Designing a minibinder against N-acetylmuramoyl-L-alanine amidase

The target is N-acetylmuramoyl-L-alanine amidase from Eubacteriales.

Target sequence: MDWQKIVVHHSASPINVRRGKEIVPVNAAMIREWHLTKGWSDIGYHFIILPDGRCEDGRPLYRPGAHCNVGHRNFIGIGICLVGDFSQLEEVPEAQMNGLIDKISSLMAAFHLKPEDIELHREVSGAATECPGRYFPDDILRKELQERLS

Starting binder sequence: QSEDERFFRNVAEELKKMKKGLKKEGAERAQRLIQKIQKALREKFSRKEMIKLEEELQDFFDDELQ

In silico complex, binder last:
Amino acid sequence: MDWQKIVVHHSASPINVRRGKEIVPVNAAMIREWHLTKGWSDIGYHFIILPDGRCEDGRPLYRPGAHCNVGHRNFIGIGICLVGDFSQLEEVPEAQMNGLIDKISSLMAAFHLKPEDIELHREVSGAATECPGRYFPDDILRKELQERLS
Amino acid sequence: QSEDERFFRNVAEELKKMKKGLKKEGAERAQRLIQKIQKALREKFSRKEMIKLEEELQDFFDDELQ
Repeated sequence: MDWQKIVVHHSASPINVRRGKEIVPVNAAMIREWHLTKGWSDIGYHFIILPDGRCEDGRPLYRPGAHCNVGHRNFIGIGICLVGDFSQLEEVPEAQMNGLIDKISSLMAAFHLKPEDIELHREVSGAATECPGRYFPDDILRKELQERLS
Repeated sequence: QSEDERFFRNVAEELKKMKKGLKKEGAERAQRLIQKIQKALREKFSRKEMIKLEEELQDFFDDELQ
């Protein structure tokens, strides 16, 4: 794969869900289950960032994603998904933002990407979406990525 | 020249590399997709035709990679 972009998503889900009598956290395994139930071959995202900042692996990087079907982003864009719904939750936890920024920085180094190659899903031309939610702090993301390059 | 043309040229090169490691049926399918891409680059497919070709490419990668 010739990765040229990183595309940032949210799961648009609660951070915990009821499973019988238990409340369990949403994570990569659960998102994979949801996508398999939809008939997909695997989880659509390459990486999942949990509310505590941990990063879990999703779809392997040798495969195209299933996270953005415009602008060729499934083929040229690494998909990173934050667990949460940032159209409802009014902020992203600091730990989760730190985990996101750490993963993005690692991938930027590995694939020689620049801050302008990092896109929110809604910023992809032709994407009709509000993902990763209106409360996602794009300004914080942009500031932190530039500071890590200097 | 365009981002679409660059994308399809890059995917054709990836398919050529994959074809070497695929069984006969997969290699033949990869070759047919390479030929569709080459035709698209020569004849300038419409947006709808490019979307359909990209869907066929997604299906191929989903079928042949685990």

All structures and effects on binding described here are computed predictions, not laboratory measurements.

1. How does F7H/E54V, in binder helices 1 and 3, compare with the starting design, which serves as the reference (the best design so far)? Result: It ranks far worse. In the reference, binder F7 rests against target H72, F75 and I76, while binder E54 touches target H72 and F75 and hydrogen-bonds to the histidine. The mutant docks differently: its H7 hydrogen-bonds to the target's G65 backbone and meets A66 and F75, and its V54 lies against target M1 and P64. Losing both holds on target H72 may explain the shift, but neither swap can be singled out.

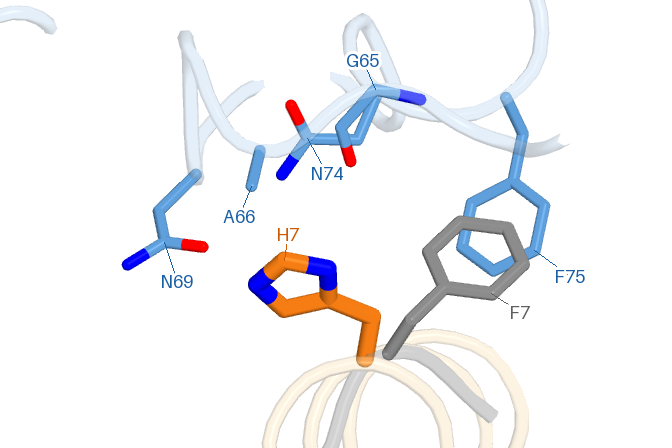
F7H with the old binder overlaid on the new pose, showing the old side chain in gray, the new one in orange and target G65, A66, N69, N74 and F75 in blue. Throughout, dashed lines are the polar contacts of just the one model drawn; some don't hold up in repeat predictions, and the text doesn't count them.

2. What does E14G do in helix 1? Result: The mutant ranks about the same, and the reference stays. Binder E14 only grazes target M1, and glycine makes no lasting contact, while binder F8 comes to rest on target H72. The glutamate appears to contribute little in this design.

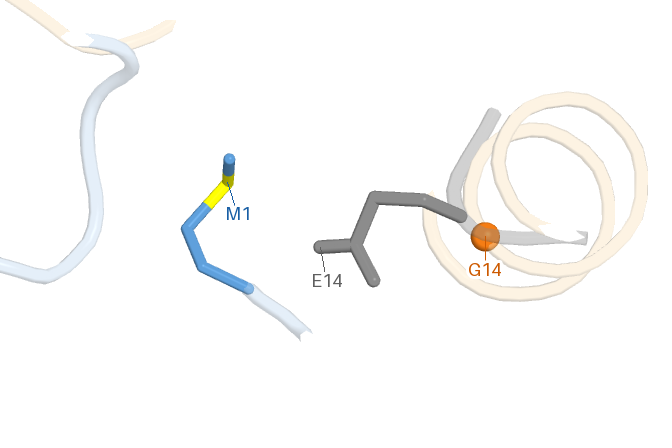
E14G beside target M1.

3. How does E54N/Q58W, in helix 3, fare? Result: It is predicted to bind far more weakly. In the reference, binder E54 hydrogen-bonds to target H72, and both original residues touch target F75. The mutant cannot be placed reliably, so its contacts are unknown. Asparagine is shorter than glutamate and uncharged, and tryptophan is much bulkier than glutamine; either could upset the fit.

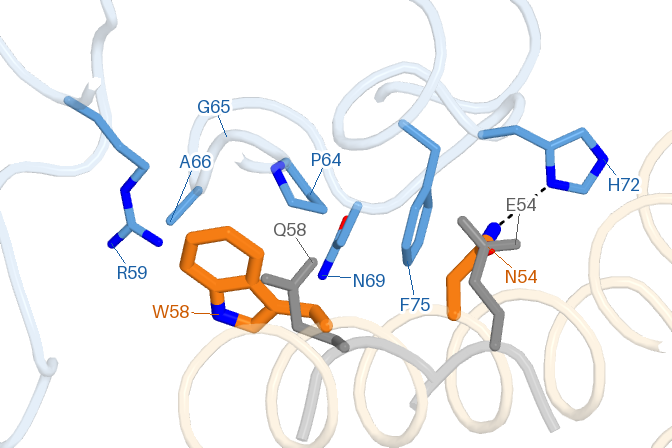
E54N/Q58W with nearby target residues, including P64, A66, H72 and F75.

4. What follows from Q58F/L65I, in helix 3 and the loop after it? Result: The mutant ranks better and becomes the reference. Where binder Q58 meets only target F75, F58 spreads across target P64, A66 and F75, a nonpolar patch that plausibly suits a phenyl ring. Binder I65 trades leucine's packing against target Y62 and R63 for a backbone hydrogen bond to R63. Binder F61 also reaches target M1, and binder D62 hydrogen-bonds to target S41. The credit belongs to the pair of swaps.

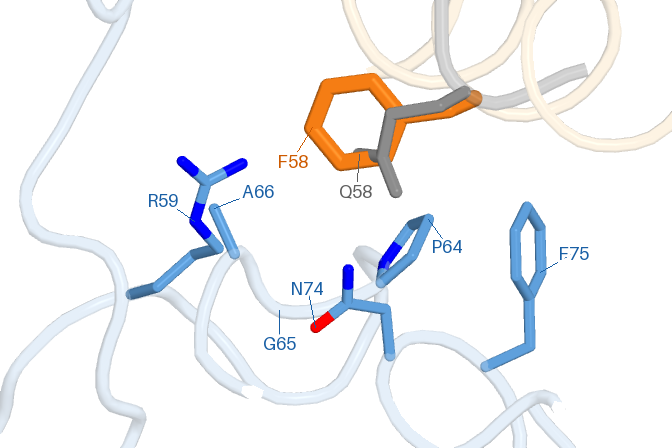
Q58F among target residues including P64, G65, A66 and F75.

5. Does Q38E, in helix 2, change the ranking? Result: The mutant is roughly level with the reference and is not kept. Neither glutamine nor glutamate holds a contact with the target here, which probably explains why the added charge matters so little.

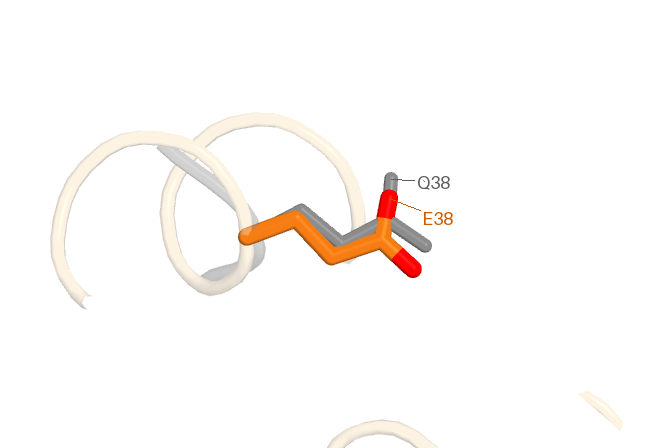
Q38E, with no target residue near enough to show.

6. What is the effect of S46P/D62E/I65V, which alters a connecting loop, helix 3 and the binder's tail? Result: This mutant is predicted to bind more tightly, and all three swaps enter the reference. Like the aspartate before it, binder E62 hydrogen-bonds to target S41 and forms a salt bridge with R59, but it also pairs with target R63, perhaps through its longer reach. Binder V65 keeps the backbone hydrogen bond to target R63 and adds packing against Y62, while binder F61 leaves target M1. Binder position 46 makes no stable contact either way, though proline might stiffen its loop. The individual contributions cannot be separated.

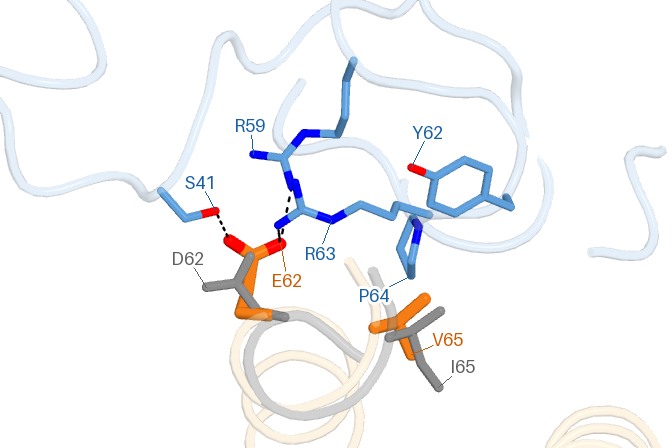
D62E/I65V with target S41, R59, Y62, R63 and P64.

7. Where does N10S/V11T, in helix 1, place? Result: It is inferior by the score. Binder N10 brushes target D2 and Q4, whereas S10 brushes only D2, and the polar T11 gives up valine's faint touch on target F75. Binder E3 gains a salt bridge with target R73, but binder V65 and Q66 lose their backbone hydrogen bonds to target R63 and Y62. These losses in the tail may matter more than the local changes.

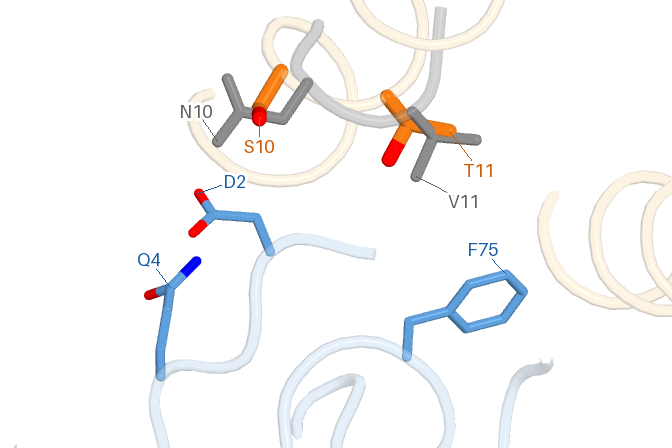
N10S/V11T near target D2, Q4 and F75.

8. How does the binder respond to E54Y in helix 3? Result: It ranks far worse. Tyrosine still lies against target H72 and F75, but glutamate's hydrogen bond to H72 is gone. This lone swap shows that position 54 matters, and suggests that packing cannot replace a well-placed carboxylate beside the histidine.

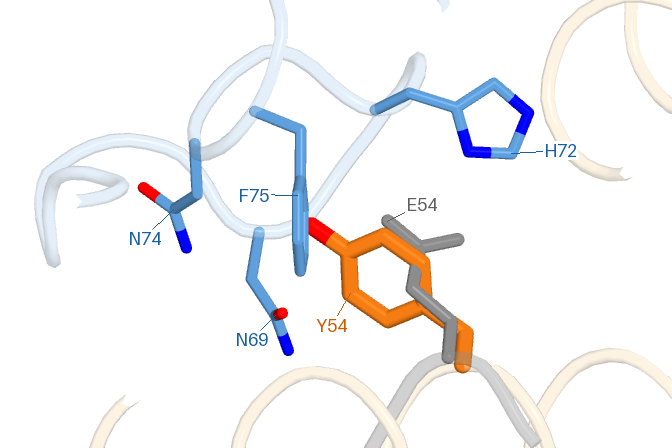
E54Y with target N69, H72, N74 and F75.

9. What happens with N10I in helix 1? Result: The mutant is predicted to bind more weakly. Asparagine only skims target D2 and Q4, while isoleucine settles against Q4. Binder R6 also gains a hydrogen bond to target Q4, and binder V11 and E14 meet target F75 and M1, respectively. These added contacts do not explain the decline, although a nonpolar side chain may suit this polar edge poorly.

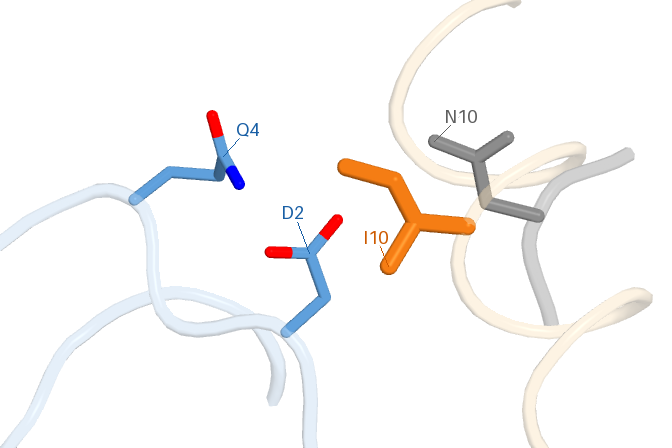
N10I beside target D2 and Q4.

10. How does E3N/E62A, in helices 1 and 3, compare? Result: By the score, it is far inferior. Binder position 3 has no persistent target contact before or after. Binder A62 loses glutamate's hydrogen bond to target S41 and its salt bridges with R59 and R63, leaving only glancing contact with S41 and R63. Removing the acid from these arginines is the likelier cause, though the swap is not tested alone.

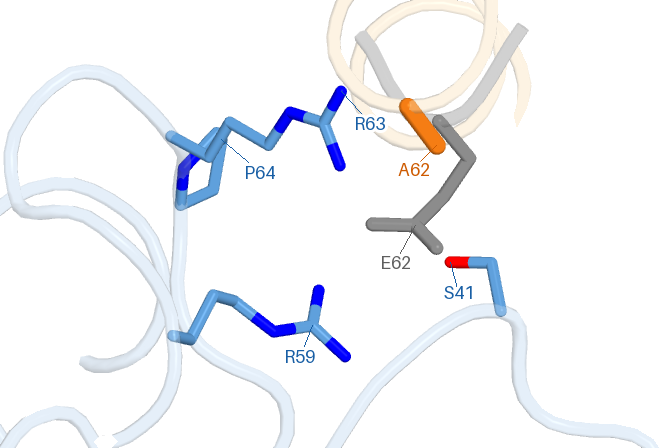
E62A with target S41, R59, R63 and P64.

11. What comes of D4N/F61I, in helices 1 and 3? Result: The mutant ranks far worse. Binder N4 preserves aspartate's hydrogen bond to target H72, although without the charge. Binder F61 spans target P64 and F75, but I61 reaches only P64, and binder V65 comes away from target Y62. The missing aromatic contact may be responsible, and the missing charge could contribute.

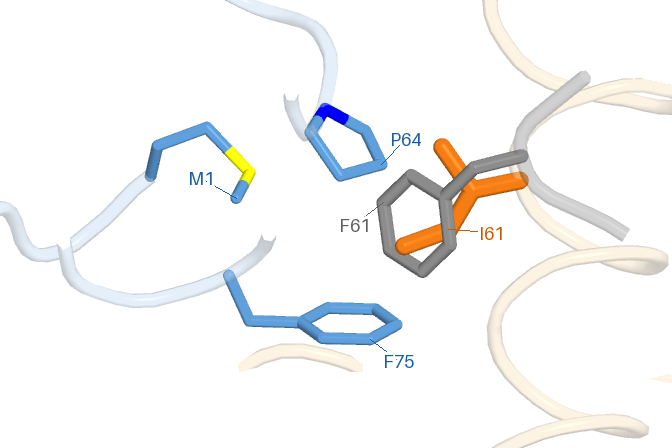
F61I with target M1, P64 and F75.

12. And what of F61L alone, in helix 3? Result: It is predicted to bind far more weakly. Leucine touches target P64 and F75 as phenylalanine does, yet binder F58 parts from target A66 and binder V65 loses its backbone hydrogen bond to target R63. Taken with the isoleucine mutant, this suggests that the ring's size and flat shape help seat the binder in a way smaller aliphatic groups do not.

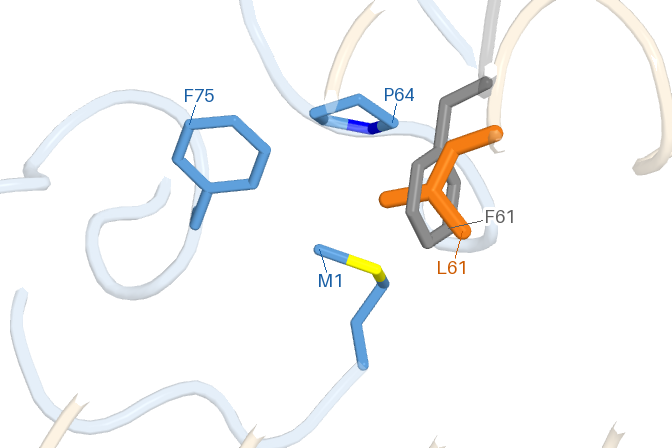
F61L beside target M1, P64 and F75.

13. How does F7Y/E14P, in helix 1, rank? Result: Far worse than the reference. Binder Y7 retains phenylalanine's contacts with target H72, F75 and I76. Binder P14 sits against target M1, which glutamate only grazes, and binder V11 gains contact with target F75. The contacts leave the drop unexplained. Proline may disturb the helix, or tyrosine's hydroxyl may be costly to bury.

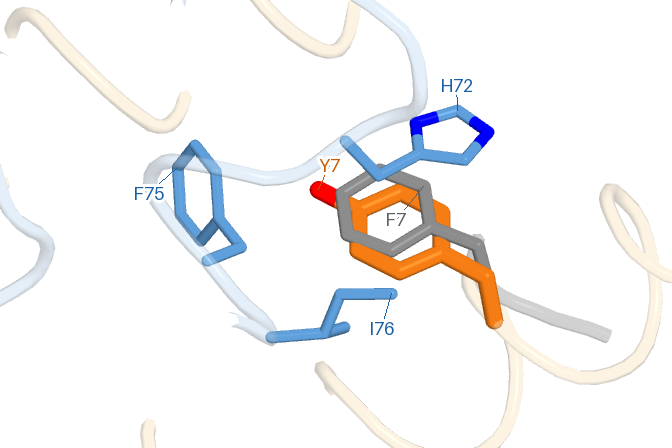
F7Y with target H72, F75 and I76.

14. What does L57Y/E62Q/Q66E do in helix 3 and the tail? Result: The mutant is far inferior by the score. In the reference, binder L57 leans on target F75, binder E62 pairs with target R59 and R63, and binder Q66 makes a backbone hydrogen bond to target Y62. No dependable arrangement emerges for the mutant. Extra bulk at position 57 and lost charge at 62 are plausible causes, but the new acid at 66 cannot be excluded.

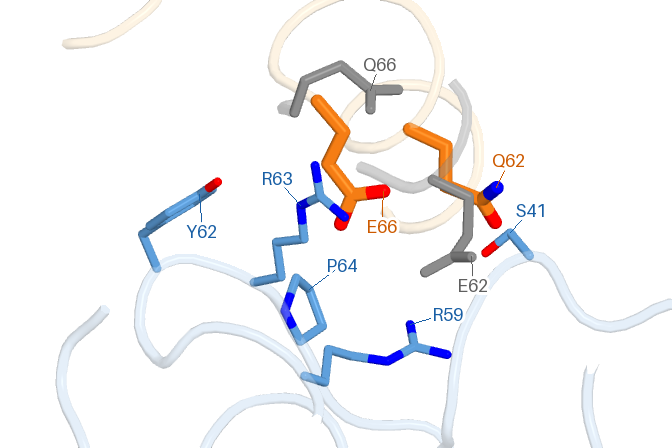
E62Q/Q66E with target S41, R59, Y62, R63 and P64.

15. What is the outcome of E54Q/F58N in helix 3? Result: Predicted binding is far weaker. The mutant's position on the target is too uncertain to assign contacts. Glutamine removes the charge from the binder residue that hydrogen-bonds to target H72, and asparagine replaces the ring covering target P64, A66 and F75 with a small polar group. Either could loosen the helix's hold.

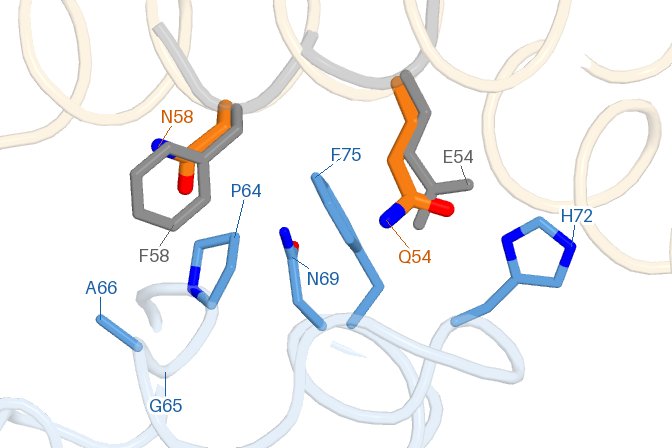
E54Q/F58N with target residues including P64, A66, H72 and F75.

16. How does D4L/L57E/E62A, across helices 1 and 3, perform? Result: It ranks far worse. With no trustworthy docking to inspect, the explanation rests on chemistry. Binder L4 cannot make aspartate's side-chain hydrogen bond to target H72, binder E57 puts a charge where leucine meets target F75, and binder A62 cannot pair with target R59 or R63. Any or all of these may contribute.

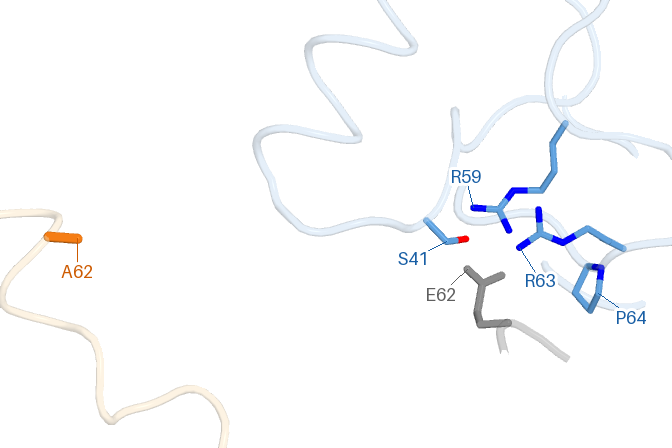
E62A with the mutant overlaid on the earlier design's pose, beside target S41, R59, R63 and P64.

17. What results from F58L/V65W, in helix 3 and the tail? Result: The mutant is predicted to bind far more weakly. Binder L58 keeps target F75 but loses P64 and A66. Binder W65 lies against target Y62 and R63 without valine's backbone hydrogen bond. Binder L57 also leaves target F75, and binder Q66 loses its backbone hydrogen bond to target Y62. Leucine may underfill its patch while tryptophan displaces the tail, but their shares are unknown.

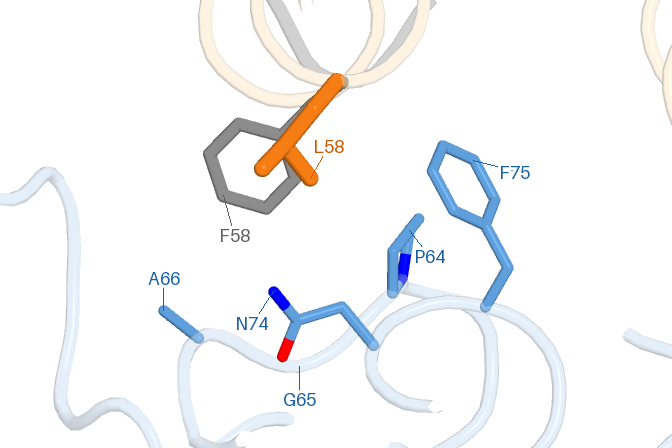
F58L with target P64, G65, A66, N74 and F75.

18. Where does N10K/E54D, in helices 1 and 3, stand? Result: It ranks far worse. Binder K10 turns a faint contact with target D2 into a salt bridge, and binder D54 keeps the hydrogen bond to target H72 and the packing against H72 and F75. Binder E3 pairs with target R73 and binder I51 meets target V70, but binder V65 loses both its packing against target Y62 and its backbone hydrogen bond to R63. The shorter acid or the new lysine may shift the binder at the tail's expense.

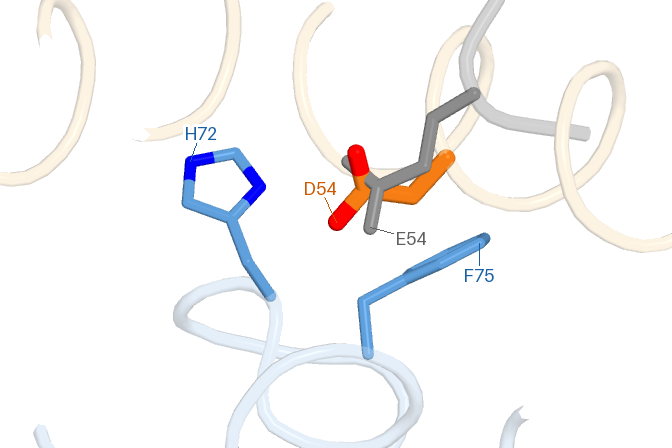
E54D beside target H72 and F75.

19. What does M18V do in helix 1? Result: The mutant is superior by the score and becomes the reference. Neither methionine nor valine makes a lasting target contact, but binder E14, one turn away, now rests against target M1. The benefit is presumably indirect, perhaps a change in how helix 1 sits within the binder; the contacts do not establish the cause.

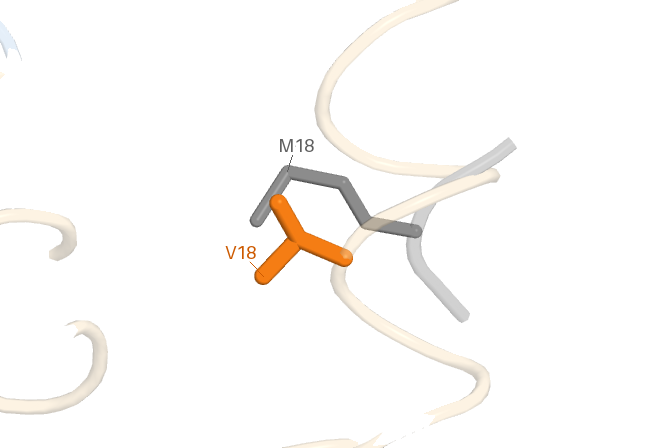
M18V, with no target residue close enough to appear.

The best design overall carries M18V/S46P/Q58F/D62E/L65V. It ranks far better than the starting binder, and its interface is predicted with confidence.

Final binder sequence: QSEDERFFRNVAEELKKVKKGLKKEGAERAQRLIQKIQKALREKFPRKEMIKLEEELFDFFEDEVQ

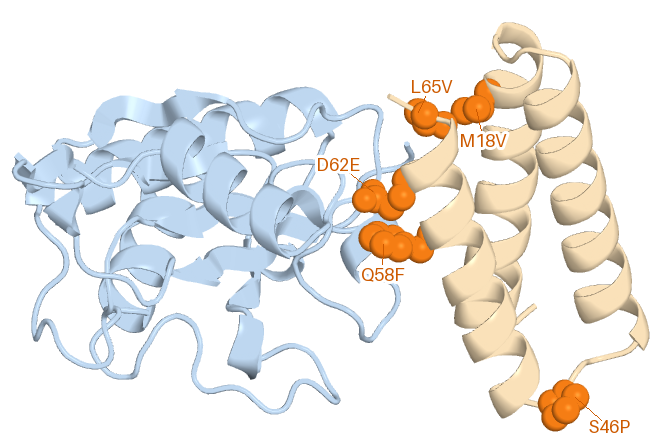
The whole final complex, with the target in pale blue, the binder in pale orange and side chains that differ from the start as orange spheres.

The predictions favor a binder that surrounds target F75 with nonpolar side chains. Binder F7, L57, F58 and F61 do this, with F7 extending to target H72 and I76, F58 to target A66 and F61 to target P64. The case for phenylalanine is clearest at position 61, where leucine alone is very costly; the evidence at 7, 57 and 58 comes from combined swaps.

Around this core, they favor acids with suitable reach. Binder D4 and E54 hydrogen-bond to target H72, and every mutant that replaces E54 ranks far worse, though only tyrosine is tried alone. Binder E62 engages target S41, R59 and R63. In the tail, a compact V65 and the neighboring Q66 make backbone hydrogen bonds to target R63 and Y62. In helix 1, the preferred design has valine at 18, a polar N10 hydrogen-bonded to target D2, and E14 against target M1.

The predictions argue against removing the acids at binder positions 54 and 62, shrinking the rings at 58 and 61, or pulling the tail off the target, and more tentatively against proline within helix 1. Extra contacts at the edge of the interface do not by themselves signal a better design.